How does an antibody grip a surface that is part grease, part amide and part positive charge? That is the problem set by this largely helical site on an archaeal sulfurtransferase of the TusA family, where hydrophobic side chains lie among asparagines and lysines.

Target: MRSDDFLDVKGKTCPMPVLLTKKKIKTLEPGKILEIIGDFPPAKKNIQNFLNINGHEVLDIQEEEGVYHIYTKKEG

Starting antibody Fv: VH: EVQLVQSGAEVKKPGASVKVSCKASGYNFKESSTHWVRQAPGQGLEWIGGIELFFDETKYRQKFQGRVTMTADTSTSTVYMELSSLRSEDTAVYYCARLIQPYFTGVPTSLDDVWGQGTLVTVSS VL: DVQVTQSPSSLSASVGDRVTITCRSSQSLQKYNLNNPFSWYLHKPGKAPQLLIYEASKRASGVPDRFSGSGSGTDFTLTISSLQPEDFATYYCMQFPKELYTFGQGTKVEIK

A model of the two together, with the target as the first chain:
Amino acid sequence: MRSDDFLDVKGKTCPMPVLLTKKKIKTLEPGKILEIIGDFPPAKKNIQNFLNINGHEVLDIQEEEGVYHIYTKKEG
Amino acid sequence: EVQLVQSGAEVKKPGASVKVSCKASGYNFKESSTHWVRQAPGQGLEWIGGIELFFDETKYRQKFQGRVTMTADTSTSTVYMELSSLRSEDTAVYYCARLIQPYFTGVPTSLDDVWGQGTLVTVSS
Amino acid sequence: DVQVTQSPSSLSASVGDRVTITCRSSQSLQKYNLNNPFSWYLHKPGKAPQLLIYEASKRASGVPDRFSGSGSGTDFTLTISSLQPEDFATYYCMQFPKELYTFGQGTKVEIK
Repeated sequence: MRSDDFLDVKGKTCPMPVLLTKKKIKTLEPGKILEIIGDFPPAKKNIQNFLNINGHEVLDIQEEEGVYHIYTKKEG
Repeated sequence: EVQLVQSGAEVKKPGASVKVSCKASGYNFKESSTHWVRQAPGQGLEWIGGIELFFDETKYRQKFQGRVTMTADTSTSTVYMELSSLRSEDTAVYYCARLIQPYFTGVPTSLDDVWGQGTLVTVSS
Repeated sequence: DVQVTQSPSSLSASVGDRVTITCRSSQSLQKYNLNNPFSWYLHKPGKAPQLLIYEASKRASGVPDRFSGSGSGTDFTLTISSLQPEDFATYYCMQFPKELYTFGQGTKVEIK
């Protein structure tokens, strides 16, 4: 899946993956797609929770060998 | 030890401003958020707003937009809330708090609520 | 904006009674397999509010097992299975839409 921008949070643990996601998605225009790349399992769900509470649509999640890619469309 | 310690009670006249301090200790202040909640006599809990220190960003309940300012001094781990154009209905106990973040699954460490002791602000003529 | 409405606004009860408090949110934040961001608080005059329940049904640290939360979507319930003298207080539900902490109006539980 193609994205308009990406955020790499591999090697980061709680709370940083969510905080960096929040910081990064604020820089996107509404409707743009952010790809979030991480490898810390608890943060995979926490990022999704954050996106849901804030109304950012999760379009796809891909994972291979412990590295996940979350594609989200910024609300608006 | 994880705690929030607030400044003492204030008595103000209508039209004045009040600035309440909230000093944090025992946790990573810069990666946290601090929120303000008040309770007026005979009323319920009311969230006023919060400051997210990682982003240096504030968010306020619309009712308070334009009258409230939240700031932080990272060198002293202190958050301030200033409320201007005070009215008698602003008489309340004001709490600062680190509130549990609803997007973290479970509470793996010290992400539980931490509340200050409260600060009584009385607005009277 | 999301509204959170509690019922009842007050109730009278005796020690040992089963007490049920309900909240209705104007909007569900629940998604399949994600957190349900709904909490219950206890507040007594002169003390800071105390978190009782988070994620709709999980007890906070140190909260007795007589307190339980249930519900999903827009309808949530706090139950006190056997009311104790220290439980006379005001109870608030809270939801977190778009990171705006939104309290219900409160339910005062008074001694009969």

Every structure and outcome here comes from computation, with nothing measured at the bench. Residues are numbered sequentially along each chain; antibody residues are marked heavy or light, and the rest are the target's. Each round modifies the parent, the best design so far.

Problem: Heavy Y103, in CDR-H3, rests against V18, N49, F50 and I53 and makes a backbone hydrogen bond to N49. What does heavy Y103V do?

Solution: Predicted affinity is much lower, and the antibody can no longer be placed reliably on the target. A short, branched valine probably cannot span the surface that the ring covers.

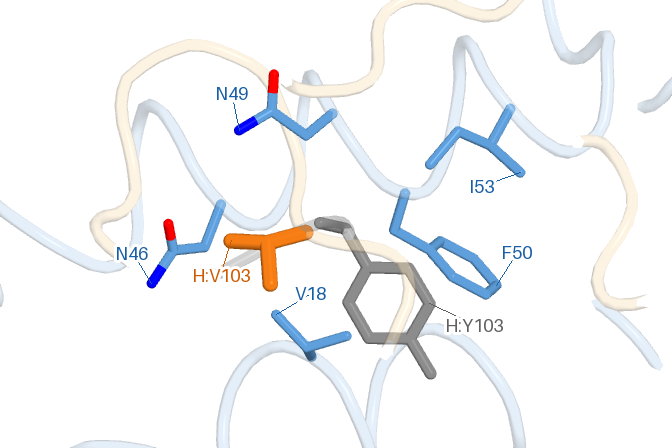
Heavy Y103V laid onto the parent's pose, with the old side chain gray, the new one orange, and target V18, N46, N49, F50 and I53 blue. Dashes in these pictures mark polar contacts in a single prediction; the text counts only contacts that most of the models share.

Problem: Heavy E31, in CDR-H1, grazes P15, M16 and L19. Light E99, in CDR-L3, forms a salt bridge with K22 and both packs against and hydrogen-bonds to N54. How does heavy E31L + light E99T fare?

Solution: The pair is predicted to be damaging. Leucine only brushes P15, and threonine I53. Heavy E57 picks up K22, but backbone hydrogen bonds to N49 and N52 disappear elsewhere. Losing the light-chain carboxylate is a plausible cause, though neither substitution is isolated.

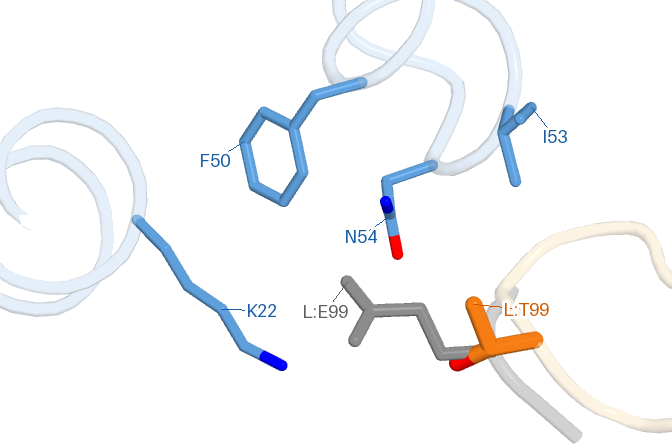
Light E99T with target K22, F50, I53 and N54.

Problem: Light N33, in CDR-L1, has a backbone hydrogen bond to K45. What follows when light N33Q lengthens its side chain by one carbon?

Solution: Predicted affinity is lower. Glutamine finds no lasting contact, and nearby light N35 loses its hydrogen bonds to N49. The shorter amide may help hold the loop in shape.

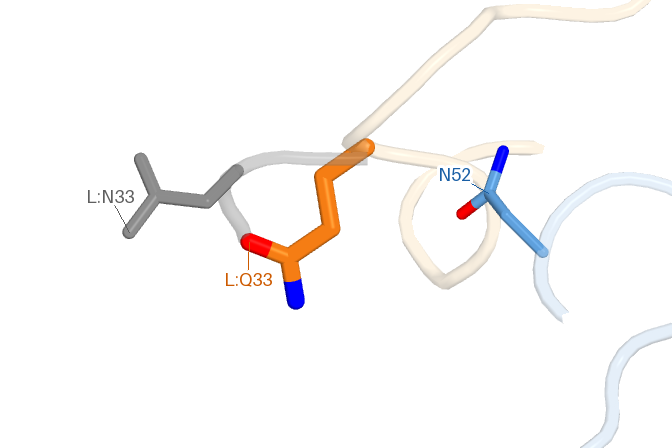
Light N33Q with target N52, the parent laid onto the new pose.

Problem: Heavy F104, in CDR-H3, lies against C14, P15, V18 and N46, while heavy E31 skims P15, M16 and L19. What comes of heavy E31R + heavy F104I?

Solution: The pair is predicted to be tolerated, with about the same affinity, and the parent stays. Arginine just reaches P15 and M16, and isoleucine P15 and N46. Heavy E57 gains a salt bridge to K22 as CDR-L1 loosens on N49. The ring's packing appears dispensable, unless other changes compensate.

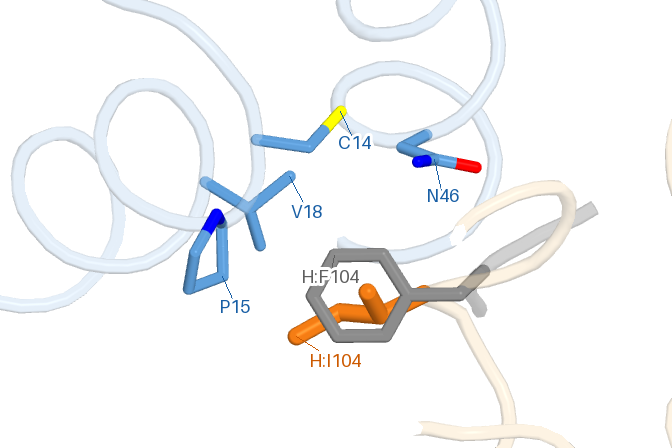
Heavy F104I with target C14, P15, V18 and N46.

Problem: Heavy F54, in CDR-H2, covers M16, L19 and L20, and light F96, in CDR-L3, brushes I53. Which way does heavy F54L + light F96K go?

Solution: It lowers predicted affinity. Leucine settles on P15 instead, and lysine still only grazes I53. Heavy F55 leaves K23, while heavy E57 gains K22. Uncovering the hydrophobic patch could be responsible, as could putting a charge where a ring sat.

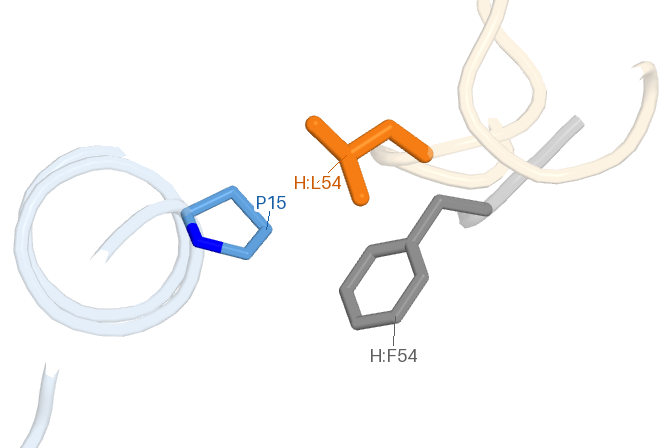
Heavy F54L with target P15, the parent laid onto the new pose.

Problem: Heavy F55, in CDR-H2, lies along L19, K22 and K23, and light E99 engages K22 and N54. What about heavy F55L + light E99G?

Solution: This combination is predicted to be damaging. Leucine keeps K22 and K23 but loses L19, and glycine hardly reaches N54. The missing salt bridge and hydrogen bond look like the greater loss, although the effects cannot be separated here.

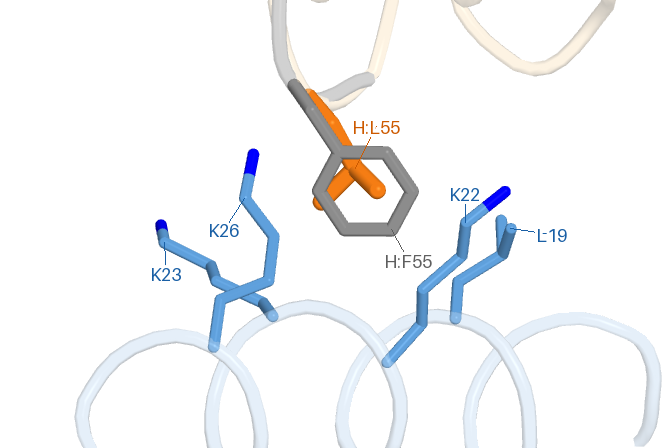
Heavy F55L with target L19, K22, K23 and K26.

Problem: Heavy E57, in CDR-H2, forms a salt bridge with K26, and heavy E31 sits at the fringe of P15, M16 and L19. How does heavy E31I + heavy E57I compare with the parent?

Solution: Its predicted affinity is lower. Neither isoleucine holds a contact with the target. A hydrocarbon cannot pair with lysine's charge, so the lost bridge is the likelier explanation.

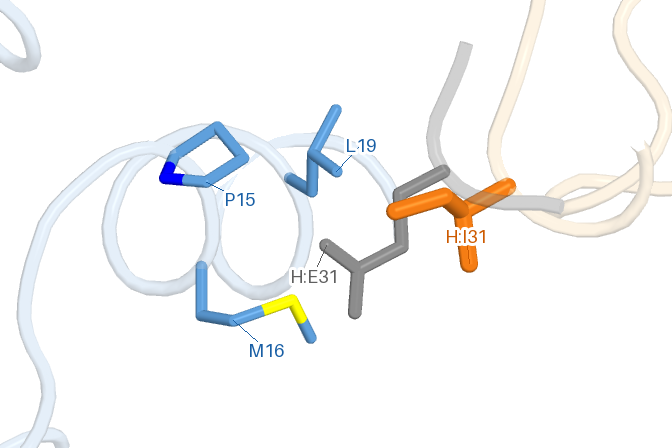
Heavy E31I with target P15, M16 and L19.

Problem: Heavy F54 covers M16, L19 and L20, and heavy Y103 covers V18, N49, F50 and I53. What happens with heavy F54M + heavy Y103G?

Solution: Together they are predicted to be damaging. Methionine meets P15 and L19, while glycine has no stable partner. The antibody shifts, heavy F55 moving onto V18 and heavy E57 trading K26 for K22. These rearrangements apparently do not make up for the missing rings.

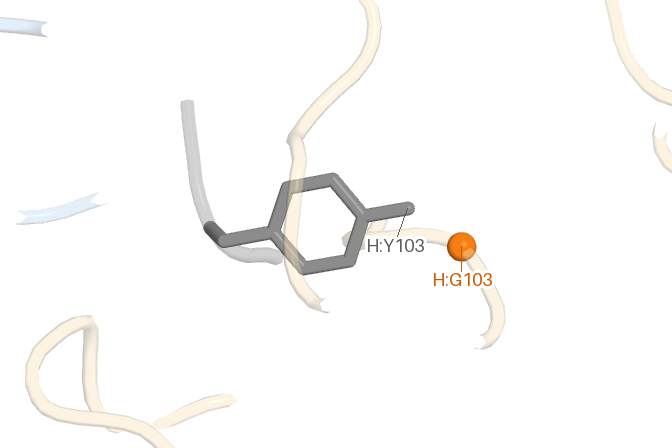
Heavy Y103G, the parent laid onto the new pose, with no target residue near enough to draw.

Problem: Leucine is hydrophobic and longer than valine. What does heavy Y103L do at the tyrosine's seat on V18, N49, F50 and I53?

Solution: Predicted affinity is lower than the parent's. Leucine makes no persistent contact, and the pose moves: heavy F104 and heavy T105 release N46, while heavy V107 reaches it. Hydrophobicity alone seems insufficient here, suggesting that tyrosine's shape or hydroxyl matters.

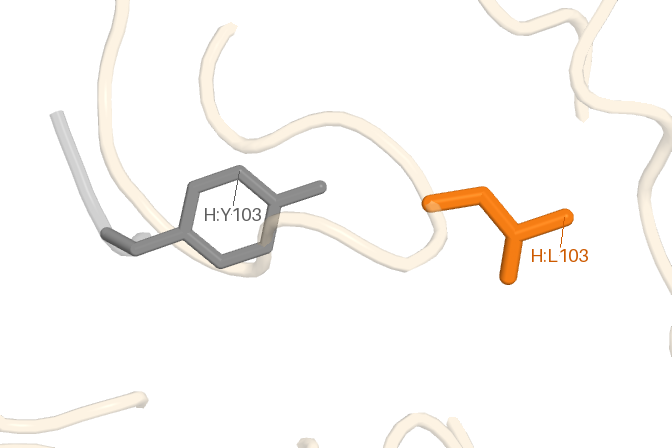
Heavy Y103L, the parent laid onto the new pose, with no target residue in drawing range.

Problem: Light F96 has only a glancing contact with I53. What is the effect of light F96I?

Solution: Predicted affinity is higher, and this variant becomes the parent. Isoleucine touches I53 just as faintly, so the contacts do not explain the gain. A smaller, still nonpolar side chain might let the neighbouring loops settle better.

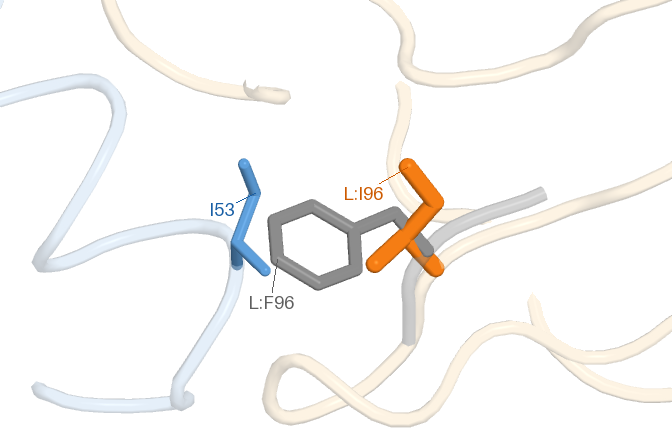
Light F96I with target I53.

Problem: Heavy E52, in CDR-H2, grazes L19, and heavy Y103 still sits on V18, N49, F50 and I53. How does this parent respond to heavy E52A + heavy Y103L?

Solution: The pair is predicted to be severely damaging. The antibody adopts a different pose, with neither new residue steadily engaged. Losing tyrosine probably contributes, as before. Alanine may add to the harm, but the parent has also changed since leucine was tried alone.

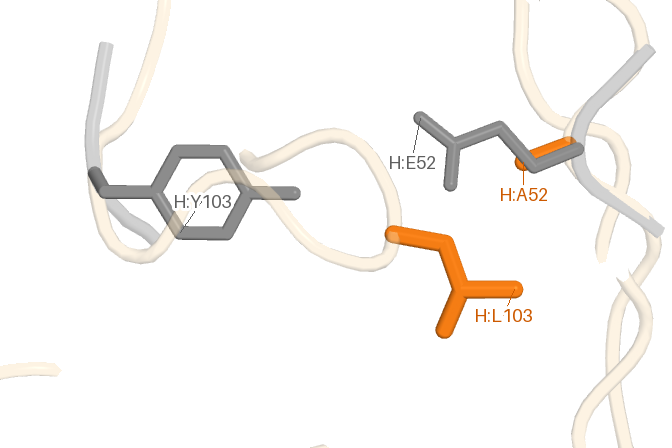
Heavy E52A + heavy Y103L, the parent laid onto the new pose, with no target residue close enough to show.

Problem: Light K31, in CDR-L1, leans on N52, and light E99 pairs with K22 and N54. Where does light K31E + light E99L lead?

Solution: Predicted affinity is far lower, and no dependable pose emerges. Reversing one charge and removing another may upset the electrostatic fit, but there are no trustworthy new contacts to confirm this.

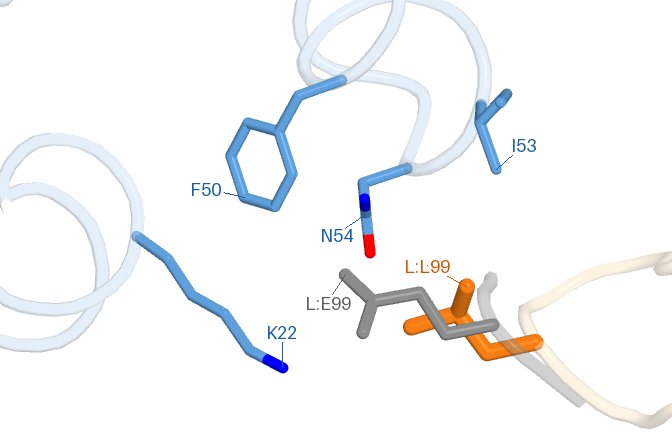
Light E99L with target K22, F50, I53 and N54.

Problem: Light L29, in CDR-L1, makes a backbone hydrogen bond to N52, while light E99 holds K22 and N54. What should we expect from light L29F + light E99T?

Solution: This round is predicted to be very damaging, and the antibody's placement is uncertain. Every pair that removes light E99 has lost ground, which implicates the glutamate without proving the case. The bulky phenylalanine might also distort its loop.

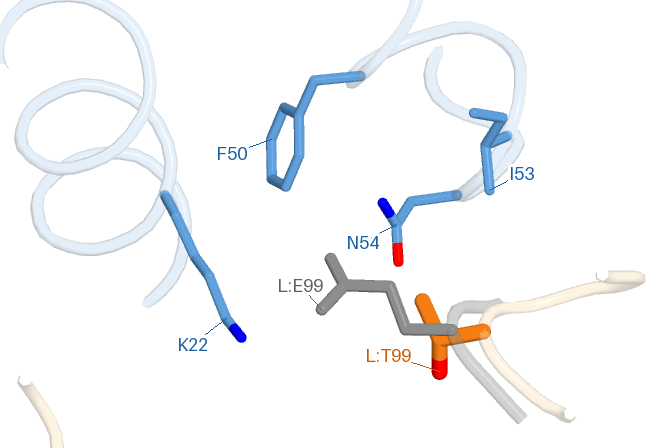
Light E99T beside target K22, F50, I53 and N54.

Problem: In CDR-L1, light N35 nestles against N49 with backbone and side-chain hydrogen bonds, and light P37 rests on I53. What does light N35P + light P37V bring?

Solution: It brings much lower predicted affinity. Valine keeps I53, but the new proline lies against K45 without the bonds to N49, and neighbouring residues lose contacts with K45, N49 and N52. Proline lacks a backbone NH and restricts the chain, so relocating one probably reshapes the loop.

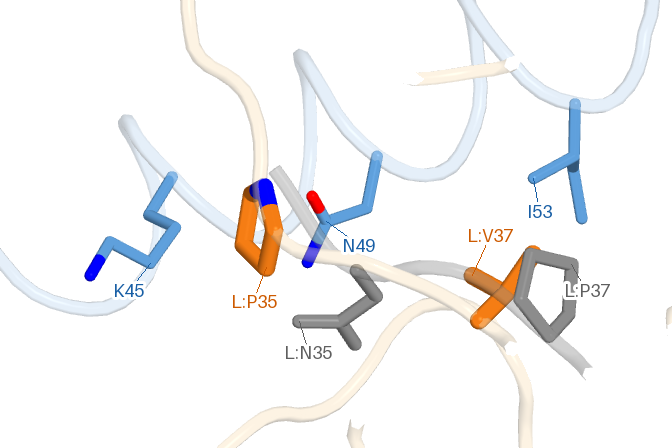
Light N35P + light P37V with target K45, N49 and I53.

Problem: In the current parent, heavy F55 contacts L19 and K23, and heavy F104 contacts P15, V18 and N46. How does heavy F55L + heavy F104G turn out?

Solution: The pair is predicted to be advantageous, and both substitutions join the parent. Leucine lies along L19, K22 and K23, and glycine makes a backbone hydrogen bond to N46, which heavy T105 gives up. In the shifted pose, heavy E52 gains packing with L19, heavy F54 with L20 and heavy Q101 with P15, while heavy P102 leaves I53 and heavy Y103 leaves V18. Glycine's flexibility may let CDR-H3 reseat, but neither substitution can take the credit alone.

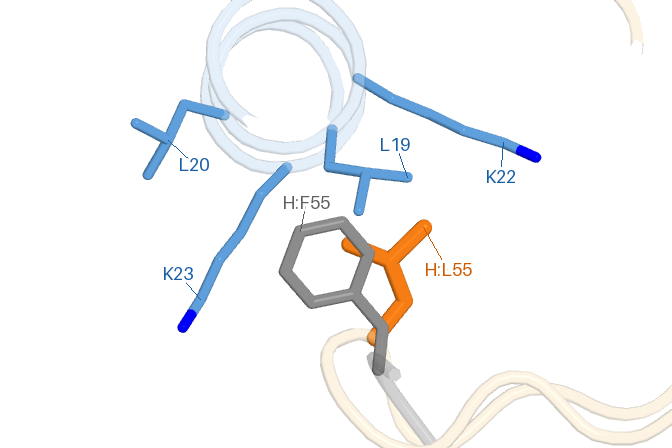
Heavy F55L with target L19, L20, K22 and K23.

Problem: Heavy E57 now forms salt bridges with K22 and K26. What does heavy E57P do?

Solution: Predicted affinity is lower, so the parent is kept. Proline has no lasting contact and the pose shifts. Heavy E52 and heavy D56 take over K22 and K26, but heavy E52 leaves L19, heavy Q101 leaves P15, and heavy Y103 loses its backbone bond to N49. The glutamate may help position the interface, though proline's rigidity could also matter.

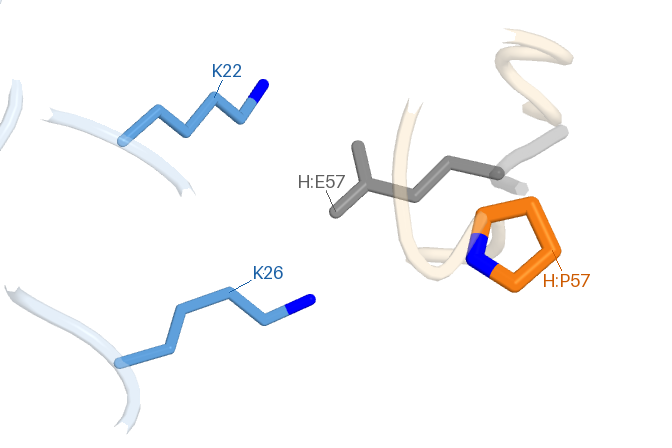
Heavy E57P with target K22 and K26.

The best design overall carries heavy F55L + heavy F104G + light F96I. Its predicted affinity is much higher than that of the start, and its interface is modelled with moderate confidence.

Final design: VH: EVQLVQSGAEVKKPGASVKVSCKASGYNFKESSTHWVRQAPGQGLEWIGGIELFLDETKYRQKFQGRVTMTADTSTSTVYMELSSLRSEDTAVYYCARLIQPYGTGVPTSLDDVWGQGTLVTVSS VL: DVQVTQSPSSLSASVGDRVTITCRSSQSLQKYNLNNPFSWYLHKPGKAPQLLIYEASKRASGVPDRFSGSGSGTDFTLTISSLQPEDFATYYCMQIPKELYTFGQGTKVEIK

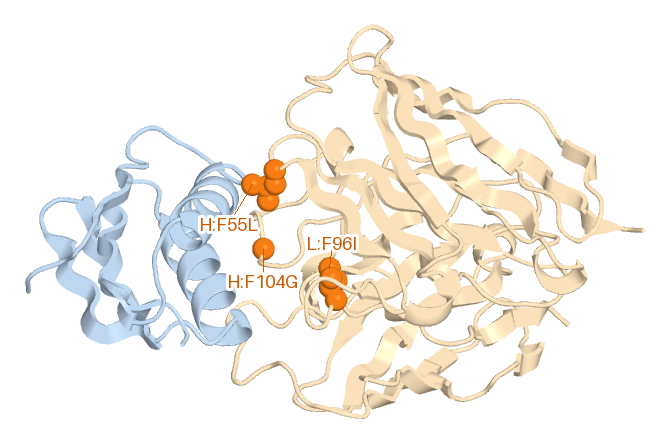
The final complex, with the target pale blue, the antibody pale orange, and side chains that differ from the start as orange spheres.

What, then, does this target want? The predictions favor tyrosine at heavy 103, which in the final model covers N49, F50 and I53 and hydrogen-bonds to N49 and N54. They also favor phenylalanine at heavy 54 over M16, L19 and L20, and glutamates at heavy 57, facing K22 and K26, and at light 99, facing K22. The evidence for heavy 54 and light 99 comes only from paired substitutions. Around K45, N46 and N49, the preference is for short amides and backbone hydrogen bonds, supplied by light N33, light L34 and light N35.

Not every ring needs to stay: the predictions favor isoleucine at light 96, and leucine at heavy 55 together with glycine at heavy 104. They argue against smaller, nonaromatic residues at heavy 103, against removing the acids that face the lysines, and against lengthening light N33 or relocating the proline in CDR-L1.